Substitutions in a minibinder against a histidine kinase

The target, an Oscillospiraceae histidine kinase or possibly one domain of it: MYQGDHKRGSRGLPVSIGGSDELIQRAMIRLAVRRGSFAPDPELGSAFYTLGAVGARDLDAAALSLAHQALTPLAGVSVTGVSCSRTGDRLRVNVTLTVGNETKTLEVNLGI

The starting binder, 63 residues long: SREEKYEKALKIAVAIIDEIMKEYGSKVSDEELLNFFKELLKDNFPEIDEEVIEEIAQLALSR

The predicted pose of the binder on its target:
Amino acid sequence: MYQGDHKRGSRGLPVSIGGSDELIQRAMIRLAVRRGSFAPDPELGSAFYTLGAVGARDLDAAALSLAHQALTPLAGVSVTGVSCSRTGDRLRVNVTLTVGNETKTLEVNLGI
Amino acid sequence: SREEKYEKALKIAVAIIDEIMKEYGSKVSDEELLNFFKELLKDNFPEIDEEVIEEIAQLALSR
Repeated sequence: MYQGDHKRGSRGLPVSIGGSDELIQRAMIRLAVRRGSFAPDPELGSAFYTLGAVGARDLDAAALSLAHQALTPLAGVSVTGVSCSRTGDRLRVNVTLTVGNETKTLEVNLGI
Repeated sequence: SREEKYEKALKIAVAIIDEIMKEYGSKVSDEELLNFFKELLKDNFPEIDEEVIEEIAQLALSR
């Protein structure tokens, strides 16, 4: 049964995870950093802080667009979903990513 | 729990600092990085006291 499915990269590959973990960490940086706040690279980060002006109905779509913007420079990562939860002046943005064969959800918590 | 949030914040801070150092290396001073990471952590973990935030940022930078 398992004989016909030798998906390479599948050699019980714990080591290949090193590459995916690095991309996930870089994605977290670009989602969590306020765009414009890192002087050496003002394009680093996300504009999630602008979501405070967005109505509840449009939050997820706007956040998805901003997550795409933040992660565009990072090859090998795809945004597959975004879900927002607002409590007062705080916003939780859950970004679901695909990196290779892995799916991860990253949480960004910010003031708006 | 508070302990879980502290550990999560520390793990994230270490990971972000490691990636920033790989990409930007010596292009930024430690002081600039410390201030940047303190603000980053305050934004993402408002439930963690500022003193603890600073401790986490300094610990992650000193690795």

In the starting model, the binder's first helix lies against target Gln25, Arg26 and Ile29 and reaches a loop bearing Phe38, Pro40 and Asp41. Its second helix meets target Ala32, Val33, Arg34, Phe38 and Arg90. All structures and binding changes here are computed, not measured. Each mutant is built from and compared with the template, the best design so far, and every substitution is in the binder.

1. Problem: Would Tyr24→Ser with Lys42→Arg be a step backward for this binder? Solution: Yes, predicted binding worsens. In the first helix, Tyr24 rests against target Phe38, Pro40 and Asp41 and hydrogen-bonds to Asp41, while Lys42, in the second, has no steady partner. The mutant cannot be placed reliably on the target. Losing the aromatic ring is the likelier cause, though neither substitution is tested alone.

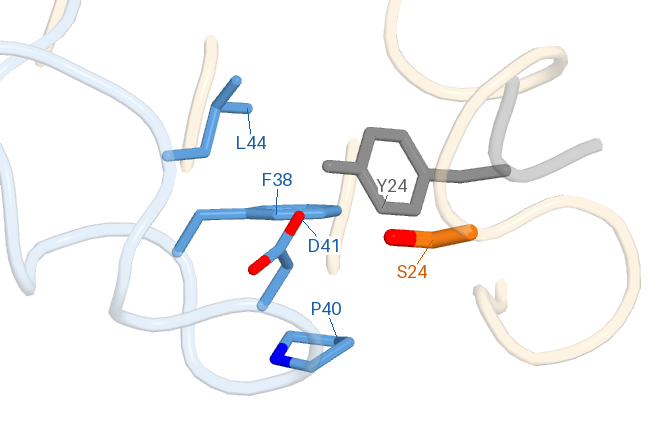
Tyr24→Ser near target Phe38, Pro40 and Asp41, with the old side chain gray, the new one orange and target residues blue. Only one of the repeated predictions is pictured each time, with dashes for its possible hydrogen bonds; the discussion ignores those that don't recur across predictions.

2. Problem: How would you characterise the binding outcome of Ile12→Gly? Solution: Impaired binding is predicted. Ile12 only grazes target Met28, yet without it the binder finds no dependable position. Glycine removes the side chain and favors helices poorly, so the damage may be to the first helix itself.

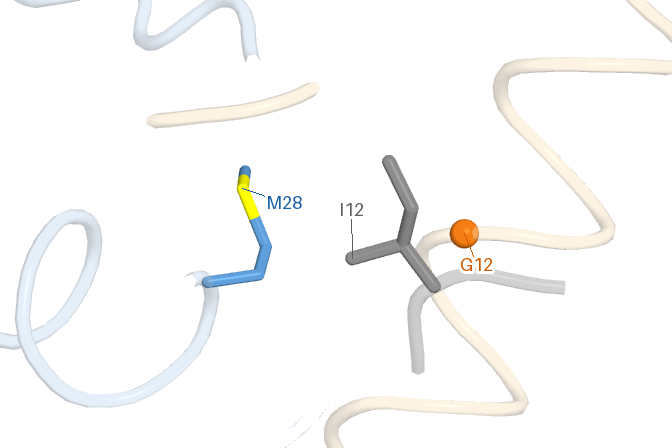
Ile12→Gly beside target Met28.

3. Problem: How would Lys8→Arg with Asp43→Glu change the binder's engagement with the target? Solution: Modelled engagement stays about the same, and the template stands. Position 8, in the first helix, loses a faint contact with target Glu107. In the second helix, Glu43 keeps a backbone hydrogen bond to target Arg90 and trades the Arg34 salt bridge for contact with Leu110, perhaps an even exchange.

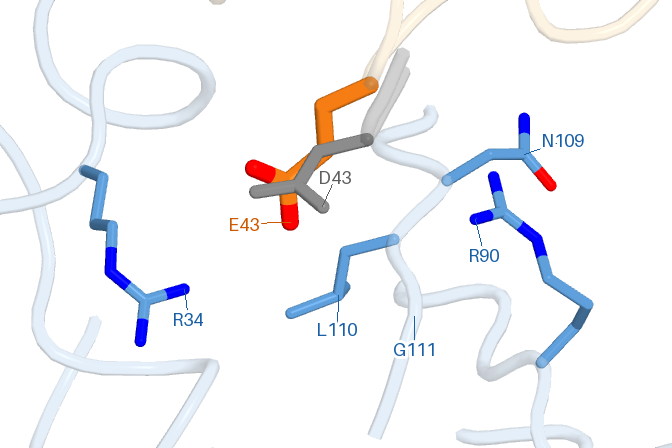
Asp43→Glu among target Arg34, Arg90 and Leu110.

4. Problem: Would Asp43→Glu with Asn44→Leu set the binder back? Solution: No, the prediction is more like standing still, and neither is kept. Glu43 forms salt bridges with target Arg34 and Arg90, and a hydrogen bond to the Gly111 backbone replaces the one to Arg90. Next door, Leu44 settles against target Ala32, which Asn44 only brushes. These new contacts bring no net benefit.

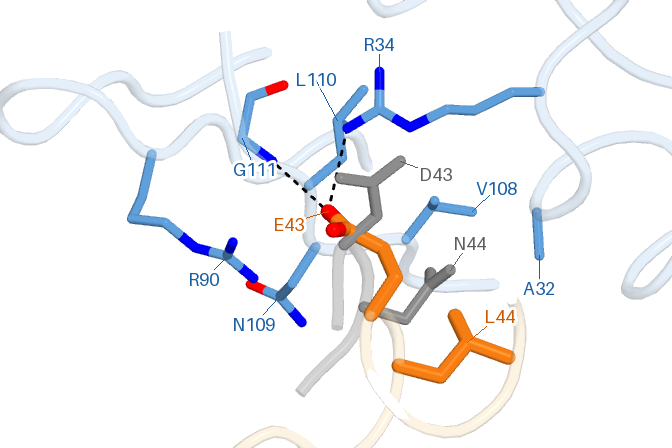
Asp43→Glu and Asn44→Leu with target Ala32, Arg34, Arg90 and Gly111.

5. Problem: What is the binding outcome of Leu40→Phe? Solution: Computed binding is essentially unchanged, so Leu40 stays. Either side chain reaches from the second helix to target Ala32 and Val33, suggesting that this nonpolar patch accepts a larger hydrophobic group without rewarding it.

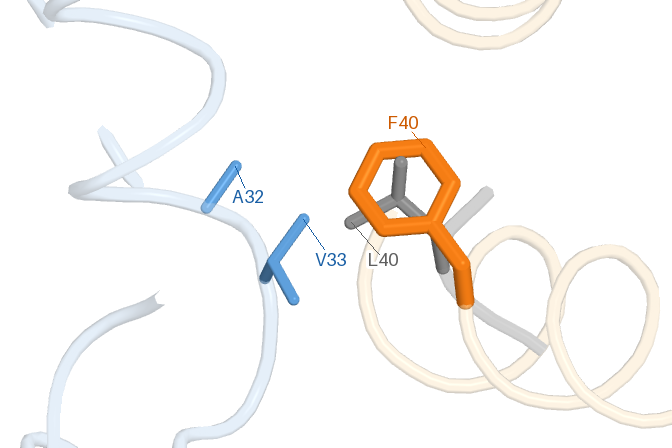
Leu40→Phe beside target Ala32 and Val33.

6. Problem: How would Ala15→Ile with Glu19→Tyr alter engagement? Solution: They strengthen predicted engagement, and this mutant becomes the template. Both sit in the first helix. Ile15 meets target Gln25, as alanine does. Tyr19 stays against target Arg26 and Ile29, gives up the Arg26 salt bridge, hydrogen-bonds to Arg30 and removes a negative charge near Glu22. Fuller packing and relief of that repulsion may help, although binder Lys22 now approaches the like-charged target Arg26. The credit cannot be divided.

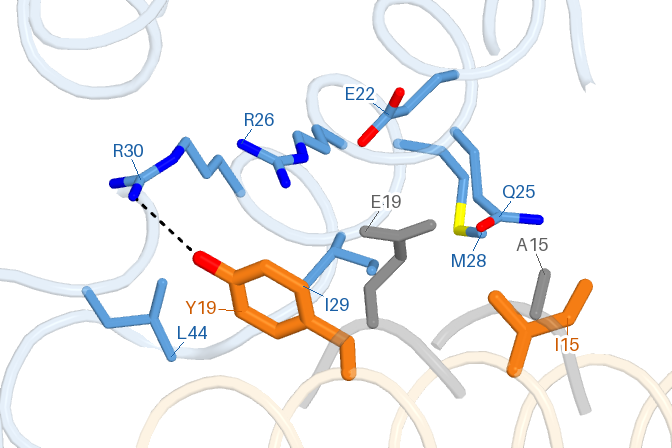
Glu19→Tyr and Ala15→Ile with target Glu22, Gln25, Arg26, Ile29 and Arg30.

7. Problem: Would Ile15→Gln with Leu33→Phe be a step backward? Solution: Yes, binding is expected to worsen. Position 15 leaves target Gln25 for Leu13, and position 33, in the second helix, loses its light touch on target Phe38. Polar glutamine may fit less well than isoleucine, but the bulkier Phe33 could also be responsible.

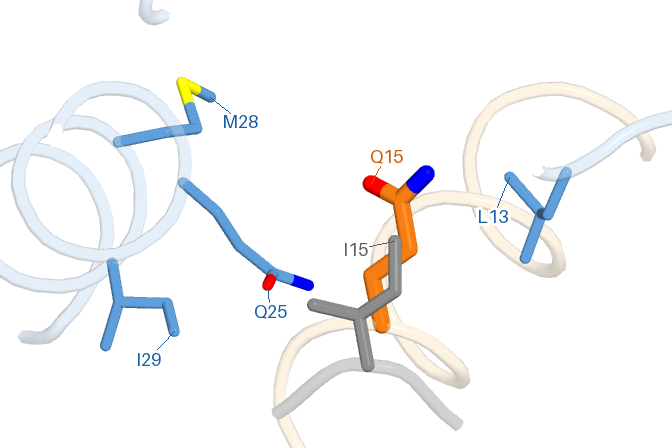
Ile15→Gln with target Leu13, Gln25, Met28 and Ile29.

8. Problem: How would you describe binding after Leu40→Arg? Solution: It is severely impaired in the prediction. Leu40 covers target Ala32 and Val33, whereas the mutant has no reliable bound arrangement. Since phenylalanine is tolerated here, the likely trouble is a positive charge on a nonpolar patch near target Arg34, more than size.

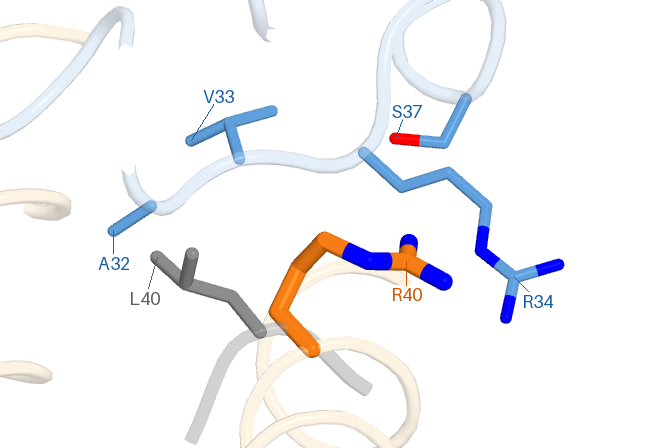
Leu40→Arg near target Ala32, Val33 and Arg34.

9. Problem: How would Asp43→Glu alone change engagement? Solution: It weakens modelled engagement. Glu43 retains the salt bridge to target Arg34, adds hydrogen bonds involving Arg90 and Gly111, and leans on Leu110. The contacts look richer and do not explain the decline.

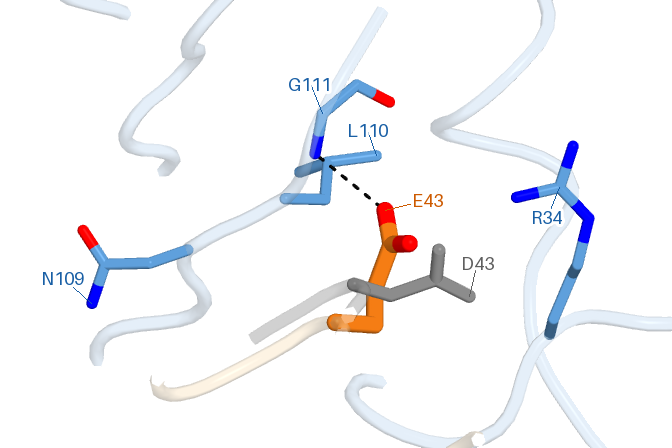
Asp43→Glu with target Arg34, Leu110 and Gly111.

10. Problem: Would Ile15→Phe cost the binder ground? Solution: Yes, computed binding worsens. Ile15 lies against target Gln25, but with Phe15 the binder's placement becomes uncertain. Both residues are hydrophobic, so the rigid ring may simply be too large for this spot.

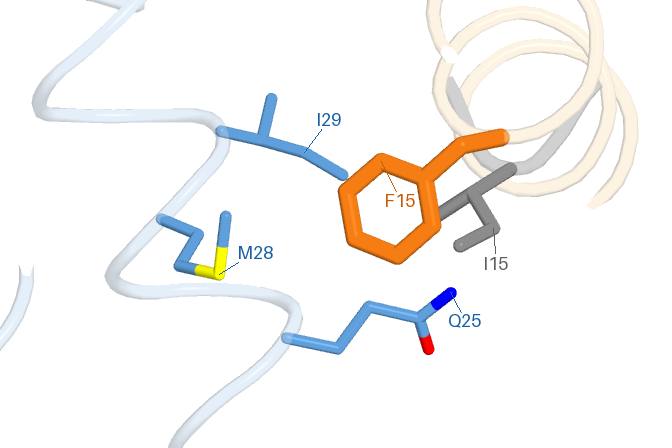
Ile15→Phe near target Gln25, Met28 and Ile29.

11. Problem: What binding outcome follows Tyr19→Trp with Glu23→Trp? Solution: Predicted binding is impaired. Trp19 keeps target Ile29 and reaches target Leu44, but loses the Arg26 contact and the Arg30 hydrogen bond. A helical turn away, Trp23 forfeits a salt bridge to target Arg26 and finds no lasting partner. Binder Tyr24 gains contact with target Pro40, but losing hold of the arginines plausibly matters more.

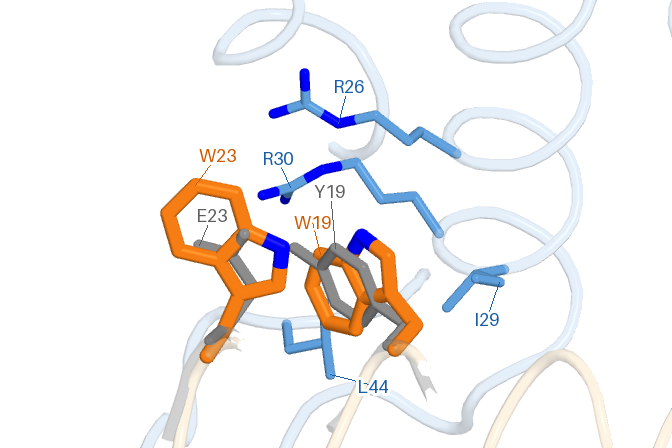
Tyr19→Trp and Glu23→Trp with target Arg26, Ile29, Arg30 and Leu44.

12. Problem: What would Asn44→Leu alone do to engagement? Solution: It strengthens predicted engagement and joins the template. Asn44 here hydrogen-bonds to the backbone of target Ala32, while leucine only skims Ala32, Arg90 and Asn109. The benefit may be indirect: binder Asp43 gains a salt bridge to target Arg90 and a hydrogen bond to the Gly111 backbone, though binder Ile16 leaves target Ile29. In mutant 4, Glu43 or the earlier template may mask this benefit.

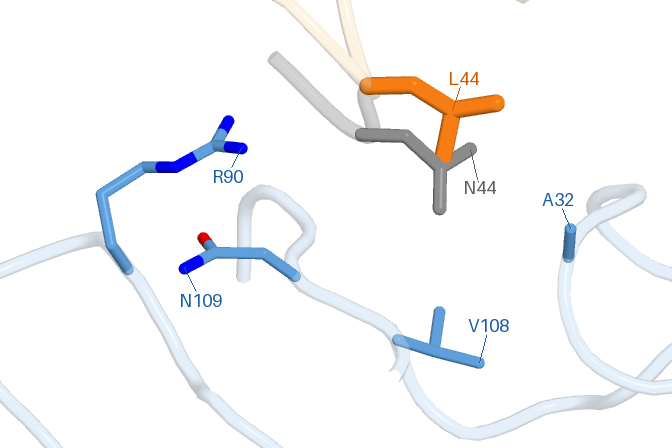
Asn44→Leu among target Ala32, Arg90 and Asn109.

13. Problem: With Leu44 in the template, would Asp43→Glu be a step backward? Solution: Yes, modelled binding worsens sharply. Glu43 preserves the salt bridge to target Arg90 and the contacts with Leu110 and Gly111, but loses the backbone hydrogen bond to Arg90. That hardly accounts for so large a fall, though the extra methylene may strain an arrangement that aspartate already fits.

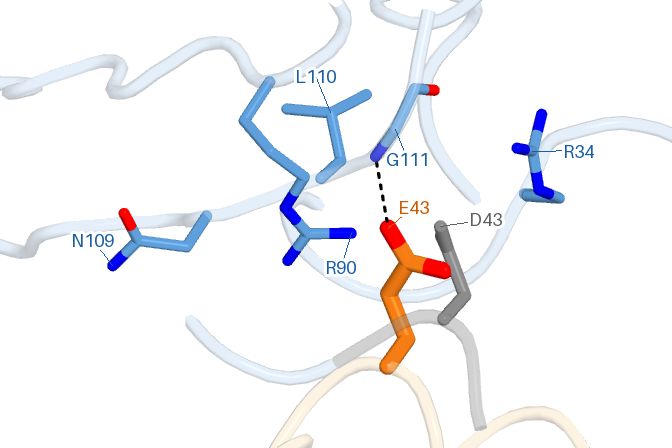
Asp43→Glu beside target Arg34, Arg90, Leu110 and Gly111.

14. Problem: How would you characterise binding with Glu23→Ser and Phe36→Tyr? Solution: It is predicted to be greatly impaired. In the second helix, Phe36 nestles against target Val33, Ser37 and Phe38, of which Tyr36 keeps only Phe38. Ser23 loses a marginal contact with target Arg26, the binder shifts, and its Tyr19 also parts from Arg26. The added hydroxyl at 36 may not fit, but its effect is not isolated.

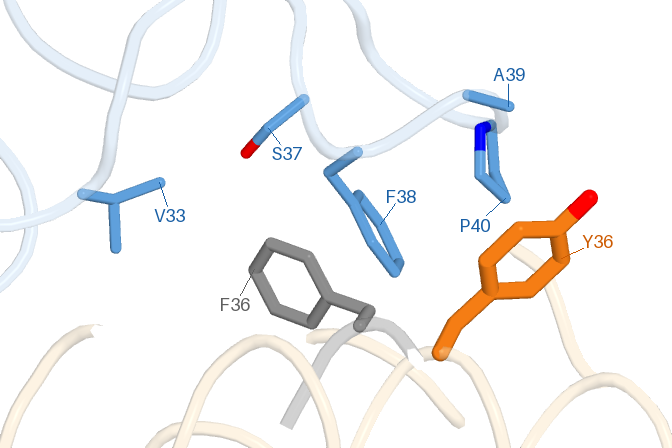
Phe36→Tyr with target Val33, Ser37 and Phe38.

15. Problem: How would Ile12→Leu with Val28→Ile change engagement? Solution: They strengthen computed engagement, and both enter the template. Leu12 lightly touches target Met28, where Ile12 now has no steady contact. In the loop after the first helix, Ile28 keeps valine's contact with target Pro40 and extends to Phe38. A closer hydrophobic fit at either position could explain the gain.

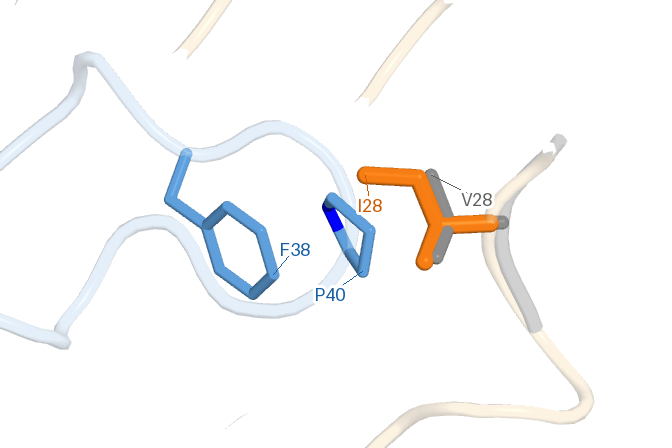
Val28→Ile near target Phe38 and Pro40, with the old binder laid onto the new pose.

16. Problem: Would Ala57→Ile be a step backward? Solution: No, it is a large predicted step forward, and it is kept. Neither residue at this third-helix position makes steady contact with the target. Elsewhere, binder Leu44 closes onto target Ala32 and binder Lys22 escapes the like charge of target Arg26, while binder Glu23 loses a salt bridge to Arg26 and binder Ile28 leaves target Phe38. Better packing within the binder is a possible cause, but the contacts do not settle it.

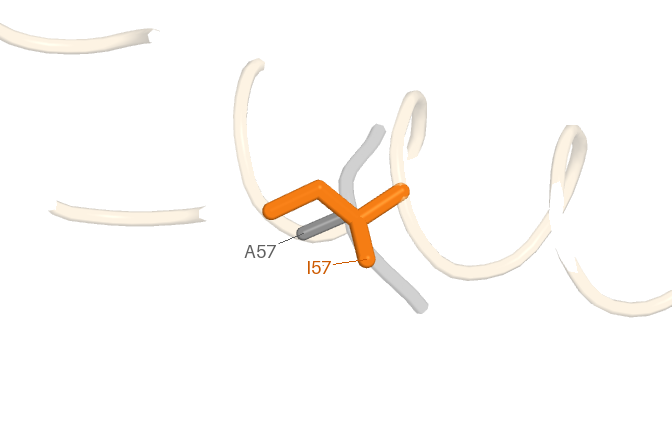
Ala57→Ile, with no target residue close enough to be drawn.

The best design is mutant 16, predicted to bind far better than the start. It carries Ile12→Leu, Ala15→Ile, Glu19→Tyr, Val28→Ile, Asn44→Leu and Ala57→Ile, and its interface is modelled with confidence.

Its sequence: SREEKYEKALKLAVIIIDYIMKEYGSKISDEELLNFFKELLKDLFPEIDEEVIEEIIQLALSR

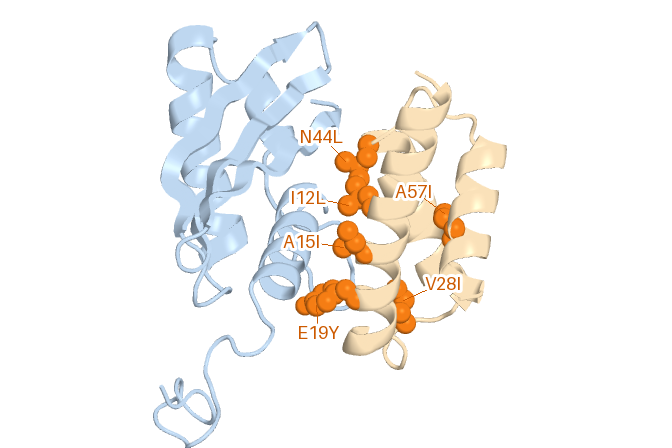
The final complex, with the target pale blue, the binder pale orange and side chains that differ from the start as orange spheres.

What, then, does this target want? Along target Gln25, Arg26, Met28 and Ile29, the predictions favor medium aliphatic side chains at binder positions 12 and 15, together with tyrosine at 19. Around target Phe38 and Pro40 they favor a hydrophobic surface made of binder Ile20, Tyr24, Ile28 and Phe36, with Tyr24 also hydrogen-bonding to target Asp41. Target Ala32 and Val33 suit leucine or phenylalanine at binder position 40 and leucine at 44, while the short, acidic binder Asp43 pairs with target Arg34 and Arg90. Away from the interface, isoleucine is preferred to alanine at 57.

The predictions argue against binder Gly12, Phe15, Arg40 and, in the improved templates, Glu43. Ser24, Gln15, Trp19 and Tyr36 are also suspect, though each is seen only alongside another substitution.